Scientist: What is the target, and where does the binder sit?

Colleague: It is the divalent-cation tolerance protein CutA from Hyphomicrobium. A nanobody is modelled against a patch of helices and adjoining loops. All structures and outcomes here are computed predictions, with no experimental check.

Scientist: The target sequence is: MSTNDKPPSRDIEEEPATPAGDVVMIYATFPDRSAALALGRELVEQGLAGCINVLPAMTSIYVWKGETETAEEAVLIAKLSRQGADRAVAHIVANHPYETPAVLVVPVVGGSSDYLNWVVGGTRP

The starting nanobody, our first reference, is: QVQLVESGGGLVRTGGSLRLSCAASGSTSDIDLWKWYRQAPGLQREWIATIKSDGSIYYASSVEGRFTGSRENEETVYLYLNNLEPEDTAVYYCEVWILKKSESYWGQGTQVTVSS

Computed backbone of the complex, before any changes:
């Protein structure tokens, strides 16, 4: 039952939210800095990310096939429009040295407006 | 150092097929990725396929179902282009990566022209 009456939508009368909801970060791990840089450069050159960062070293600890493993890896962080996330993930998986790579999409819930706009503008539609 | 030569391009009618090859020479045992790209006049270069050293192969959505990649051996990969359309007209390039050194090498490209 309802009513009637939810109030009318106010969809056009509010100021647009900051574009934070239009931006995501992708977190992906790589065997080393060179692998992360190679793929990160391509993401930017192909318009799949507005920018990327590479953290050259981290320690991973995980269970794989029943054994606890420790590895030294690198991290790729890519920043891009939410609209482009599926394409970027697919490209990373397609070109990743691992058979089952860690590739996560992380929503951006806020940030400086000029930076967020710049990221969206650097990501192809 | 790796040198690459693409071949197999040419003129073909709409609906036709071609087989491109990329032949590598030099230090080829360290190649991790074989990638195919194309570039039409006035457009940015487009990634179209990657062949990994473990045999797995990935395609851009724009060519999925029509193009097929394969690796003949450690020195040669192929790209089979089927159901060609005029928008497939481009110079096709092969790139290889040696990921541990962050090095890539490119061929000079082979022209594919699809006429109506």
């Amino acid at each position: 039952m309802s009513t009637n009456d939810k109030p009318p939508s106010r969809d056009i009368e509010e100021e647009p939210a900051t574009p934070a909801g239009d931006v995501v970060m992708i977190y992906a791990t790589f065997p080393d800095r060179s692998a992360a840089l190679a793929l990160g450069r391509e993401l930017v050159e192909q318009g799949l990310a507005g920018c990327i960062n590479v953290l050259p070293a981290m320690t991973s600890i995980y269970v794989w096939k029943g054994e606890t493993e420790t590895a030294e890896e690198a991290v790729l962080i890519a920043k891009l429009s939410r609209q482009g996330a599926d394409r970027a993930v697919a490209h990373i998986v397609a070109n990743h040295p691992y058979e089952t790579p860690a590739v996560l999409v992380v929503p951006v819930v806020g940030g400086s407006s000029d930076y967020l706009n710049w990221v969206v503008g650097g990501t192809r539609p | 150092q790796v040198q690459l030569v693409e071949s197999g391009g040419g003129l073909v009618r709409t609906g036709g097929s071609l087989r491109l090859s990329c032949a590598a020479s030099g230090s080829t045992s360290d190649i991790d990725l074989w990638k195919w790209y194309r570039q039409a006049p006035g457009l940015q270069r487009e990634w179209i396929a990657t062949i990994k050293s473990d045999g797995s192969i990935y395609y851009a959505s724009s060519v999925e179902g029509r193009f097929t990649g394969s690796r003949e051996n450690e020195e040669t990969v192929y790209l089979y282009l089927n159901n060609l359309e005029p928008e497939d007209t481009a110079v096709y390039y092969c790139e290889v990566w040696i990921l541990k050194k962050s090095e890539s090498y490119w061929g000079q490209g082979t022209q594919v022209t699809v006429s109506s």

Numbering runs sequentially along each chain, with no antibody scheme. What happens with T50L+L99E+S102T?

Colleague: Binder T50 hydrogen-bonds to target N95, while L99 and S102 rest against target P97 and S34. The mutant scores far below the reference and has no reliable pose. No single edit can be blamed.

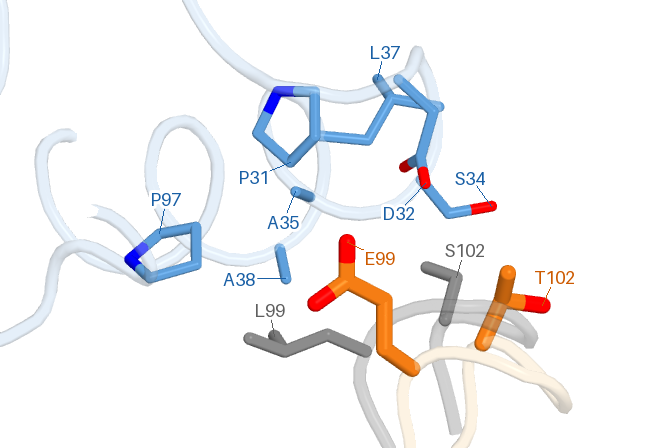
L99E and S102T are overlaid on the earlier pose near target S34 and P97, with old side chains gray, new ones orange and target residues blue. Here and below, any dashes link polar atoms that lie close in one sampled model; the discussion ignores those that don't recur across predictions.

Scientist: And L33N, in CDR1?

Colleague: The leucine only grazes target N95. Predicted affinity falls sharply, and the binder's placement becomes uncertain. A nonpolar side chain may matter more here than that light contact suggests.

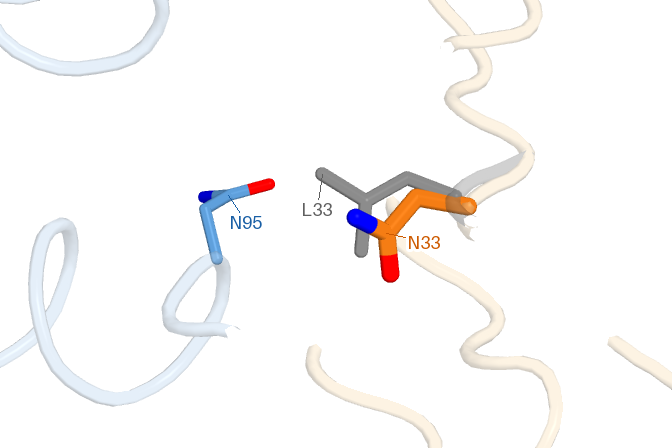
L33N is overlaid on the earlier pose beside target N95.

Scientist: What about K35A+K52A+E95N?

Colleague: Binder K35 forms a salt bridge with target E42 and a hydrogen bond with target N95. K52 bonds to the target backbone at V93 and H96, and binder E95 lies near the like-charged E42. The combination is predicted to be severely damaging, leaving no dependable pose. Losing both lysines plausibly outweighs any relief from repulsion.

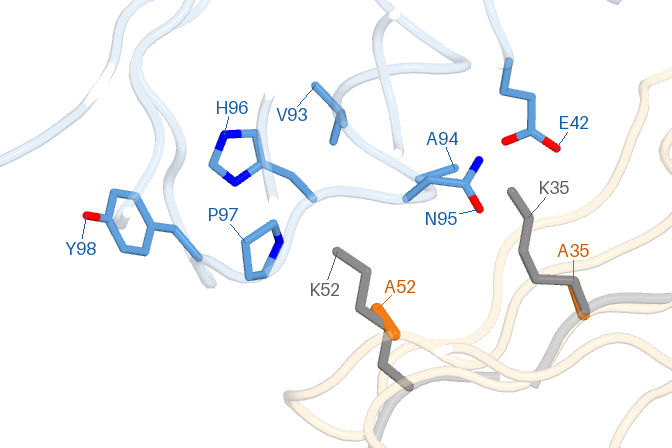
K35A and K52A are overlaid on the earlier pose near target E42, V93, N95 and H96.

Scientist: How does E95F fare alone?

Colleague: This also removes the binder's negative charge near target E42. It is a far poorer predicted binder, with no settled position. The glutamate may help organize the binder's own side chains, though its target contacts don't explain the loss.

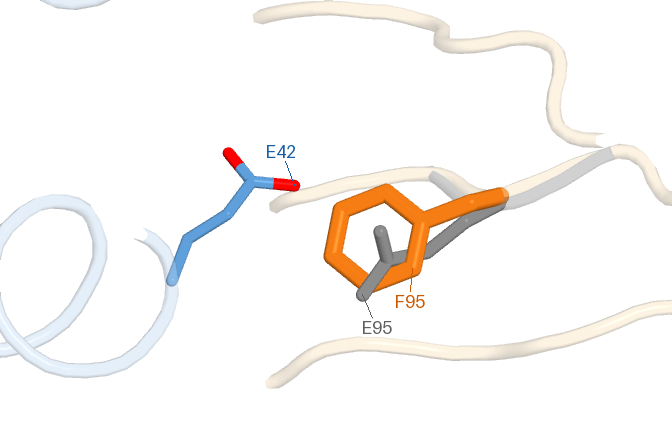
E95F is overlaid on the earlier pose beside target E42.

Scientist: What does L99F do in CDR3?

Colleague: The leucine lies against target P97. Predicted affinity rises, and this mutant becomes the reference. Phenylalanine keeps that contact, probably benefiting from how aromatic rings fit against proline. Binder S102 also trades packing against target S34 for a hydrogen bond.

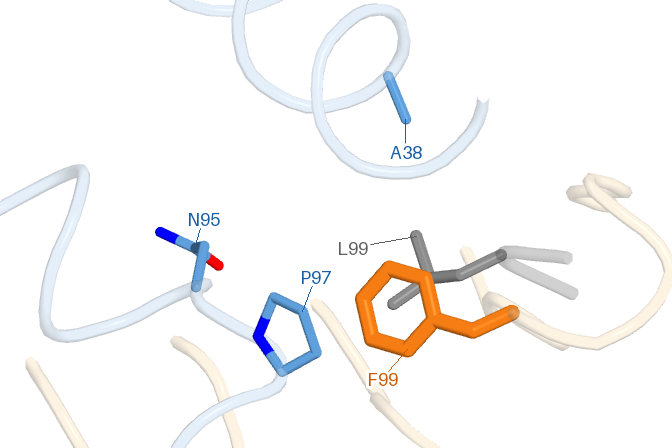
L99F is shown with target A38, N95 and P97.

Scientist: And L33F+T50A+S102N?

Colleague: In this reference, L33 touches target N95, T50 hydrogen-bonds to it, and S102 bonds to target S34. The set is predicted to destabilize the complex greatly. With no trustworthy pose, the three contributions can't be separated.

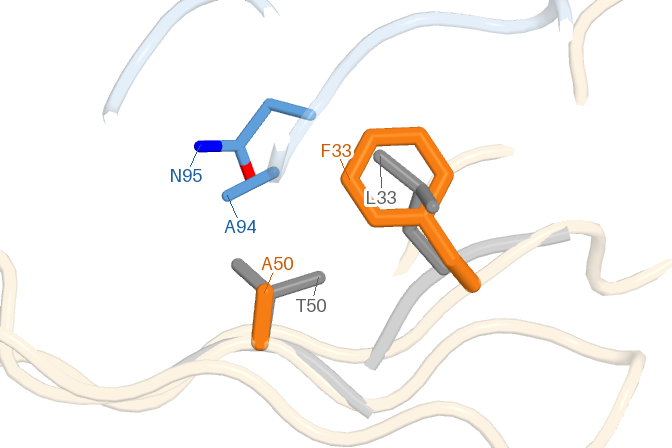
L33F and T50A are overlaid on the earlier pose near target A94 and N95.

Scientist: What about W97Y?

Colleague: This CDR3 tryptophan sits against target A38. The edit is predicted to be advantageous and is carried forward. Tyrosine touches the same alanine, so the contacts don't explain the gain, though a smaller ring may fit more easily.

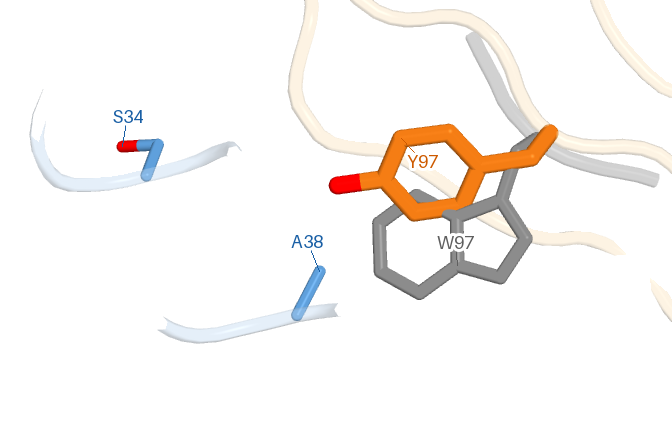
W97Y is shown with target S34 and A38.

Scientist: How does L33N behave in this background?

Colleague: The leucine is packed against target N95. The mutant scores far below the reference and again can't be placed reliably. Asparagine is similar in size, which points to polarity as the problem.

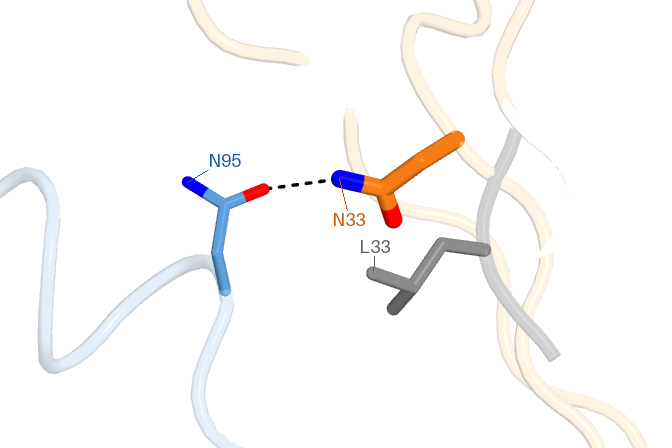
L33N is shown beside target N95.

Scientist: And T50F+K52V+Y58H, all in CDR2?

Colleague: T50 bonds to target N95, K52 bonds to the target backbone at V93 and H96, and Y58 covers target A94. Predicted affinity falls steeply, and no clear pose emerges. Valine can't make the lysine's side-chain bonds, and phenylalanine may crowd the interface, but neither effect is isolated.

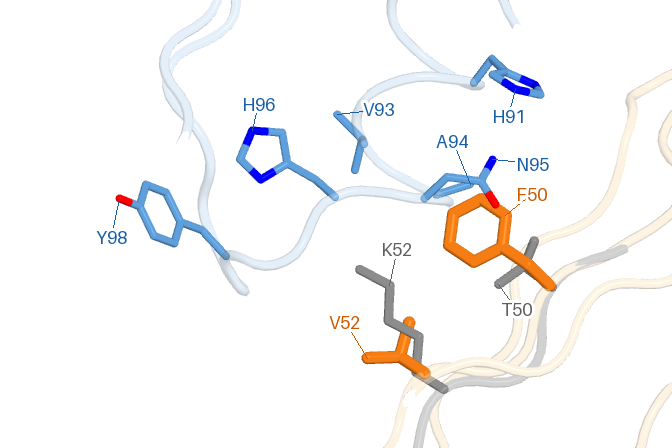
T50F and K52V are overlaid on the earlier pose near target V93, N95 and H96.

Scientist: What happens with F99A?

Colleague: The ring being replaced rests on target P97. The edit is predicted to be highly damaging. Alanine only brushes target D32 and P97, binder L33 shifts from target N95 to H96 and P97, and binder W47 loses target Q46. Position 99 seems to need enough bulk to reach the target's loops.

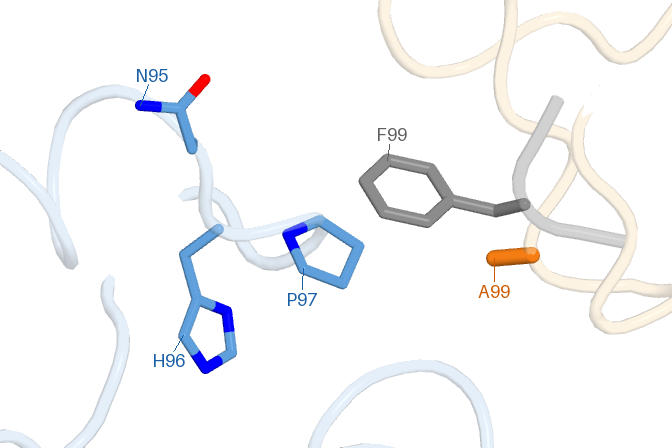
F99A is shown with target N95, H96 and P97.

Scientist: And Y97Q?

Colleague: The tyrosine contacts target A38. This is a much poorer predicted binder, without a reliable pose. Since tryptophan and tyrosine both support an interface, a broad aromatic face is probably what glutamine lacks.

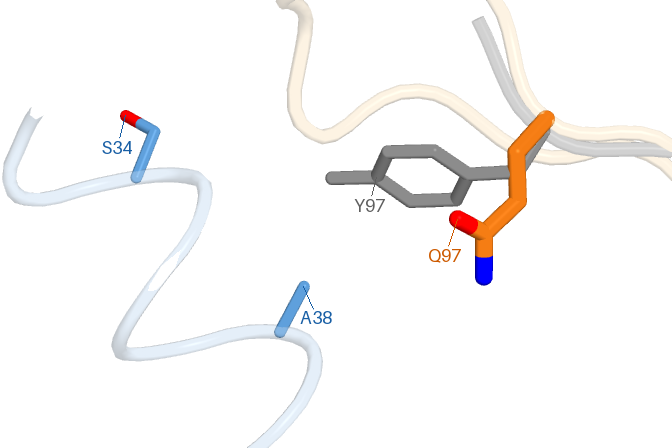
Y97Q is overlaid on the earlier pose near target S34 and A38.

Scientist: What about D54S?

Colleague: This CDR2 aspartate has no consistent target contact. The edit is predicted to stabilize the complex and joins the reference. Binder S54 and S56 both hydrogen-bond to target E99, and K52 gains a bond to the backbone of target Y98, although W47 stops packing against target Q46. Removing a negative charge likely lets CDR2 approach the glutamate.

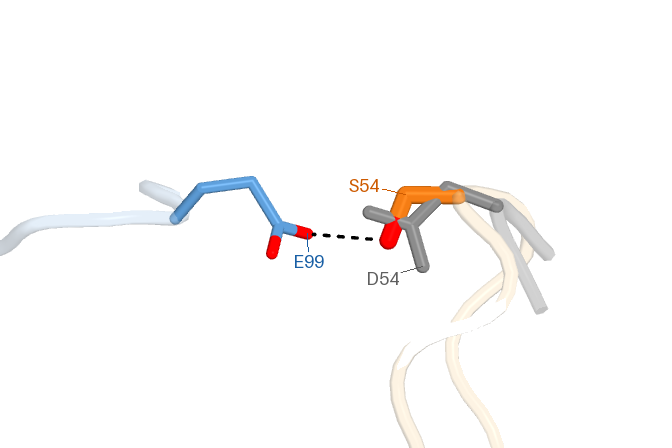
D54S is shown beside target E99.

Scientist: What does S54R do?

Colleague: It replaces the serine bonded to target E99. The mutant scores below the reference. Arginine hardly touches the glutamate despite its opposite charge, perhaps because it is too long for this gap.

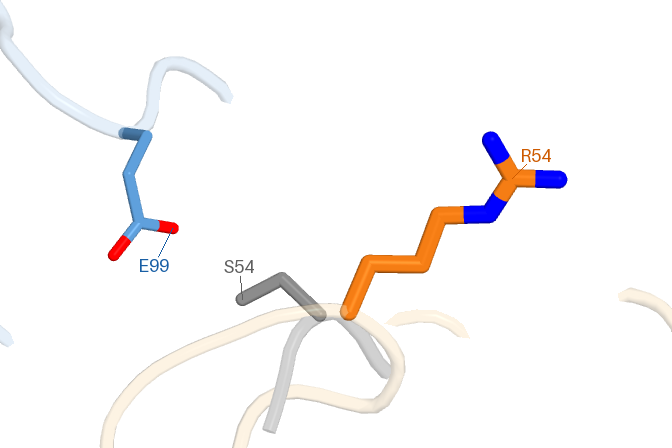
S54R is shown beside target E99.

Scientist: And T50Y alone?

Colleague: The threonine still hydrogen-bonds to target N95. Predicted affinity falls a long way, with no credible placement. Crowding is a likely cause, consistent with the combinations that put leucine or phenylalanine here.

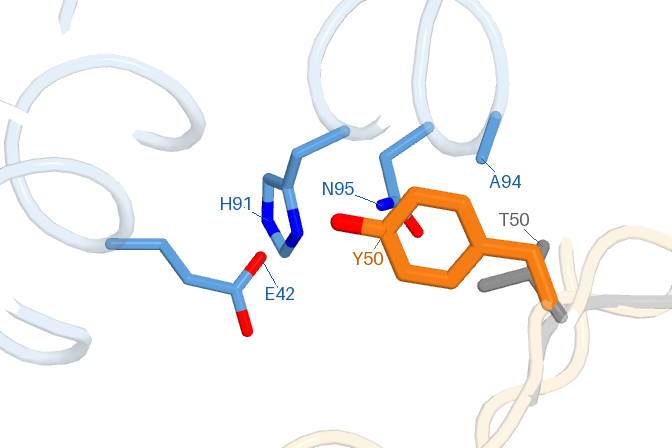
T50Y is overlaid on the earlier pose near target H91, A94 and N95.

Scientist: How about T50A+S56T+F99M?

Colleague: T50 and S56 hydrogen-bond to target N95 and E99 respectively, and F99 now touches target A35, H96 and P97. The mutant is a better predicted binder and becomes the reference. A50 and T56 only skim target A94 and E99, while M99 settles against target P31 and Y98. Binder K35 and W47 gain hydrogen bonds to target N95. In exchange, K35 loses its salt bridge to target E42, L33 leaves N95, and binder R45 loses a backbone bond to target Q46. Alanine may make room around N95 while flexible methionine finds a new surface, but the credit belongs to the set.

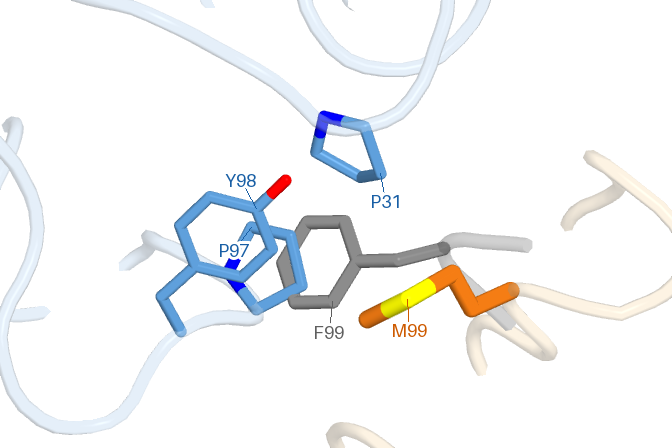
F99M is shown near target P31, P97 and Y98, with the old binder overlaid on the new pose.

Scientist: What does L33F do by itself?

Colleague: The leucine now lies against target P97. The edit is predicted to be damaging. Phenylalanine touches more of the target, spanning N95, H96 and P97, so lost contact isn't the explanation. Its bulk may strain the fit.

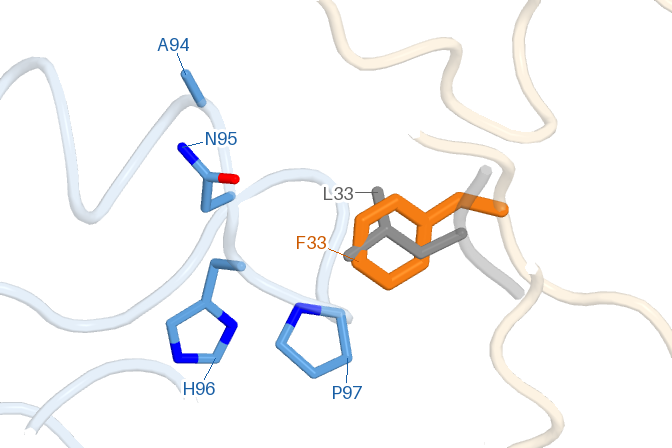
L33F is shown with target N95, H96 and P97.

Scientist: And L33I?

Colleague: Starting from the same leucine on target P97, this edit is predicted to be tolerated, scoring about level, so the reference stays. Isoleucine touches target N95 and P97, and binder K35 adds a bond to the N95 backbone. Matching leucine's size and nonpolar character seems sufficient.

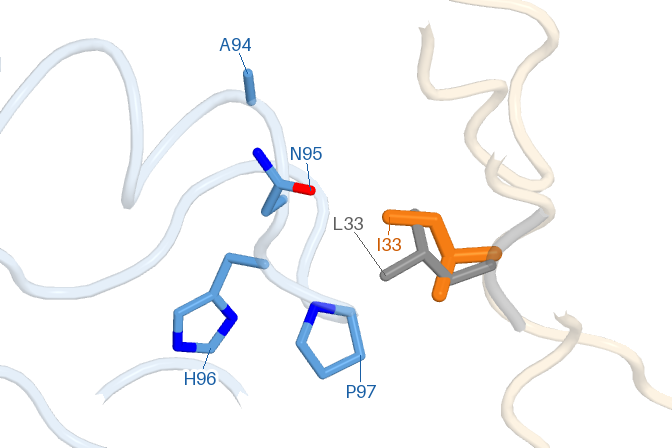
L33I is shown with target N95, H96 and P97.

Scientist: Which design is best overall?

Colleague: The one carrying T50A+D54S+S56T+W97Y+L99M, which scores far above the start and has a confidently predicted interface. Its sequence is: QVQLVESGGGLVRTGGSLRLSCAASGSTSDIDLWKWYRQAPGLQREWIAAIKSSGTIYYASSVEGRFTGSRENEETVYLYLNNLEPEDTAVYYCEVYIMKKSESYWGQGTQVTVSS

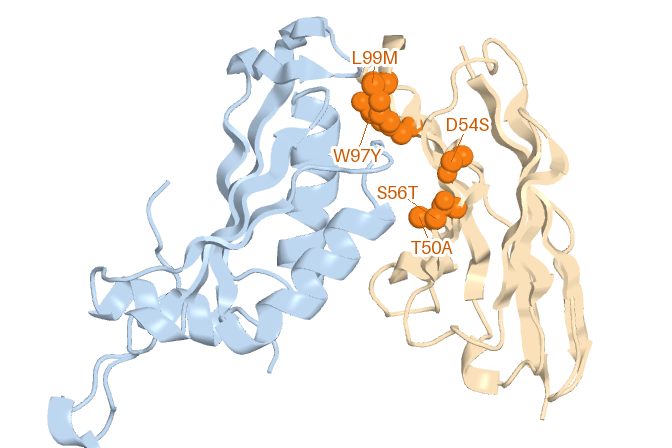
The final complex shows the target in pale blue, the binder in pale orange and the side chains that differ from the start as orange spheres.

Scientist: So what does this target want from a binder?

Colleague: The predictions favor hydrogen bonds along the target stretch from V93 to E99. Binder K35 and W47 bond to N95, K52 bonds to the backbone of V93, H96 and Y98, and a short, neutral serine at 54 meets E99. Aromatic residues flank them, with binder Y37 at target E42, W47 against H91 and A94, and Y58 against V93 and A94. Of these binder positions, only 54 is edited alone, so the other roles are read mainly from the modelled contacts.

In CDR3, they favor an aromatic at 97, where tyrosine ends up against target P31, A35 and P97 and bonds to D32. Position 99 suits a sizeable nonpolar residue such as phenylalanine or methionine, and binder S102 adds bonds to target D32 and S34. Elsewhere, they favor leucine or isoleucine at 33 and something small at 50.

They disfavor asparagine or phenylalanine at 33, bulk at 50, aspartate or arginine at 54, phenylalanine in place of binder E95, glutamine at 97 and alanine at 99.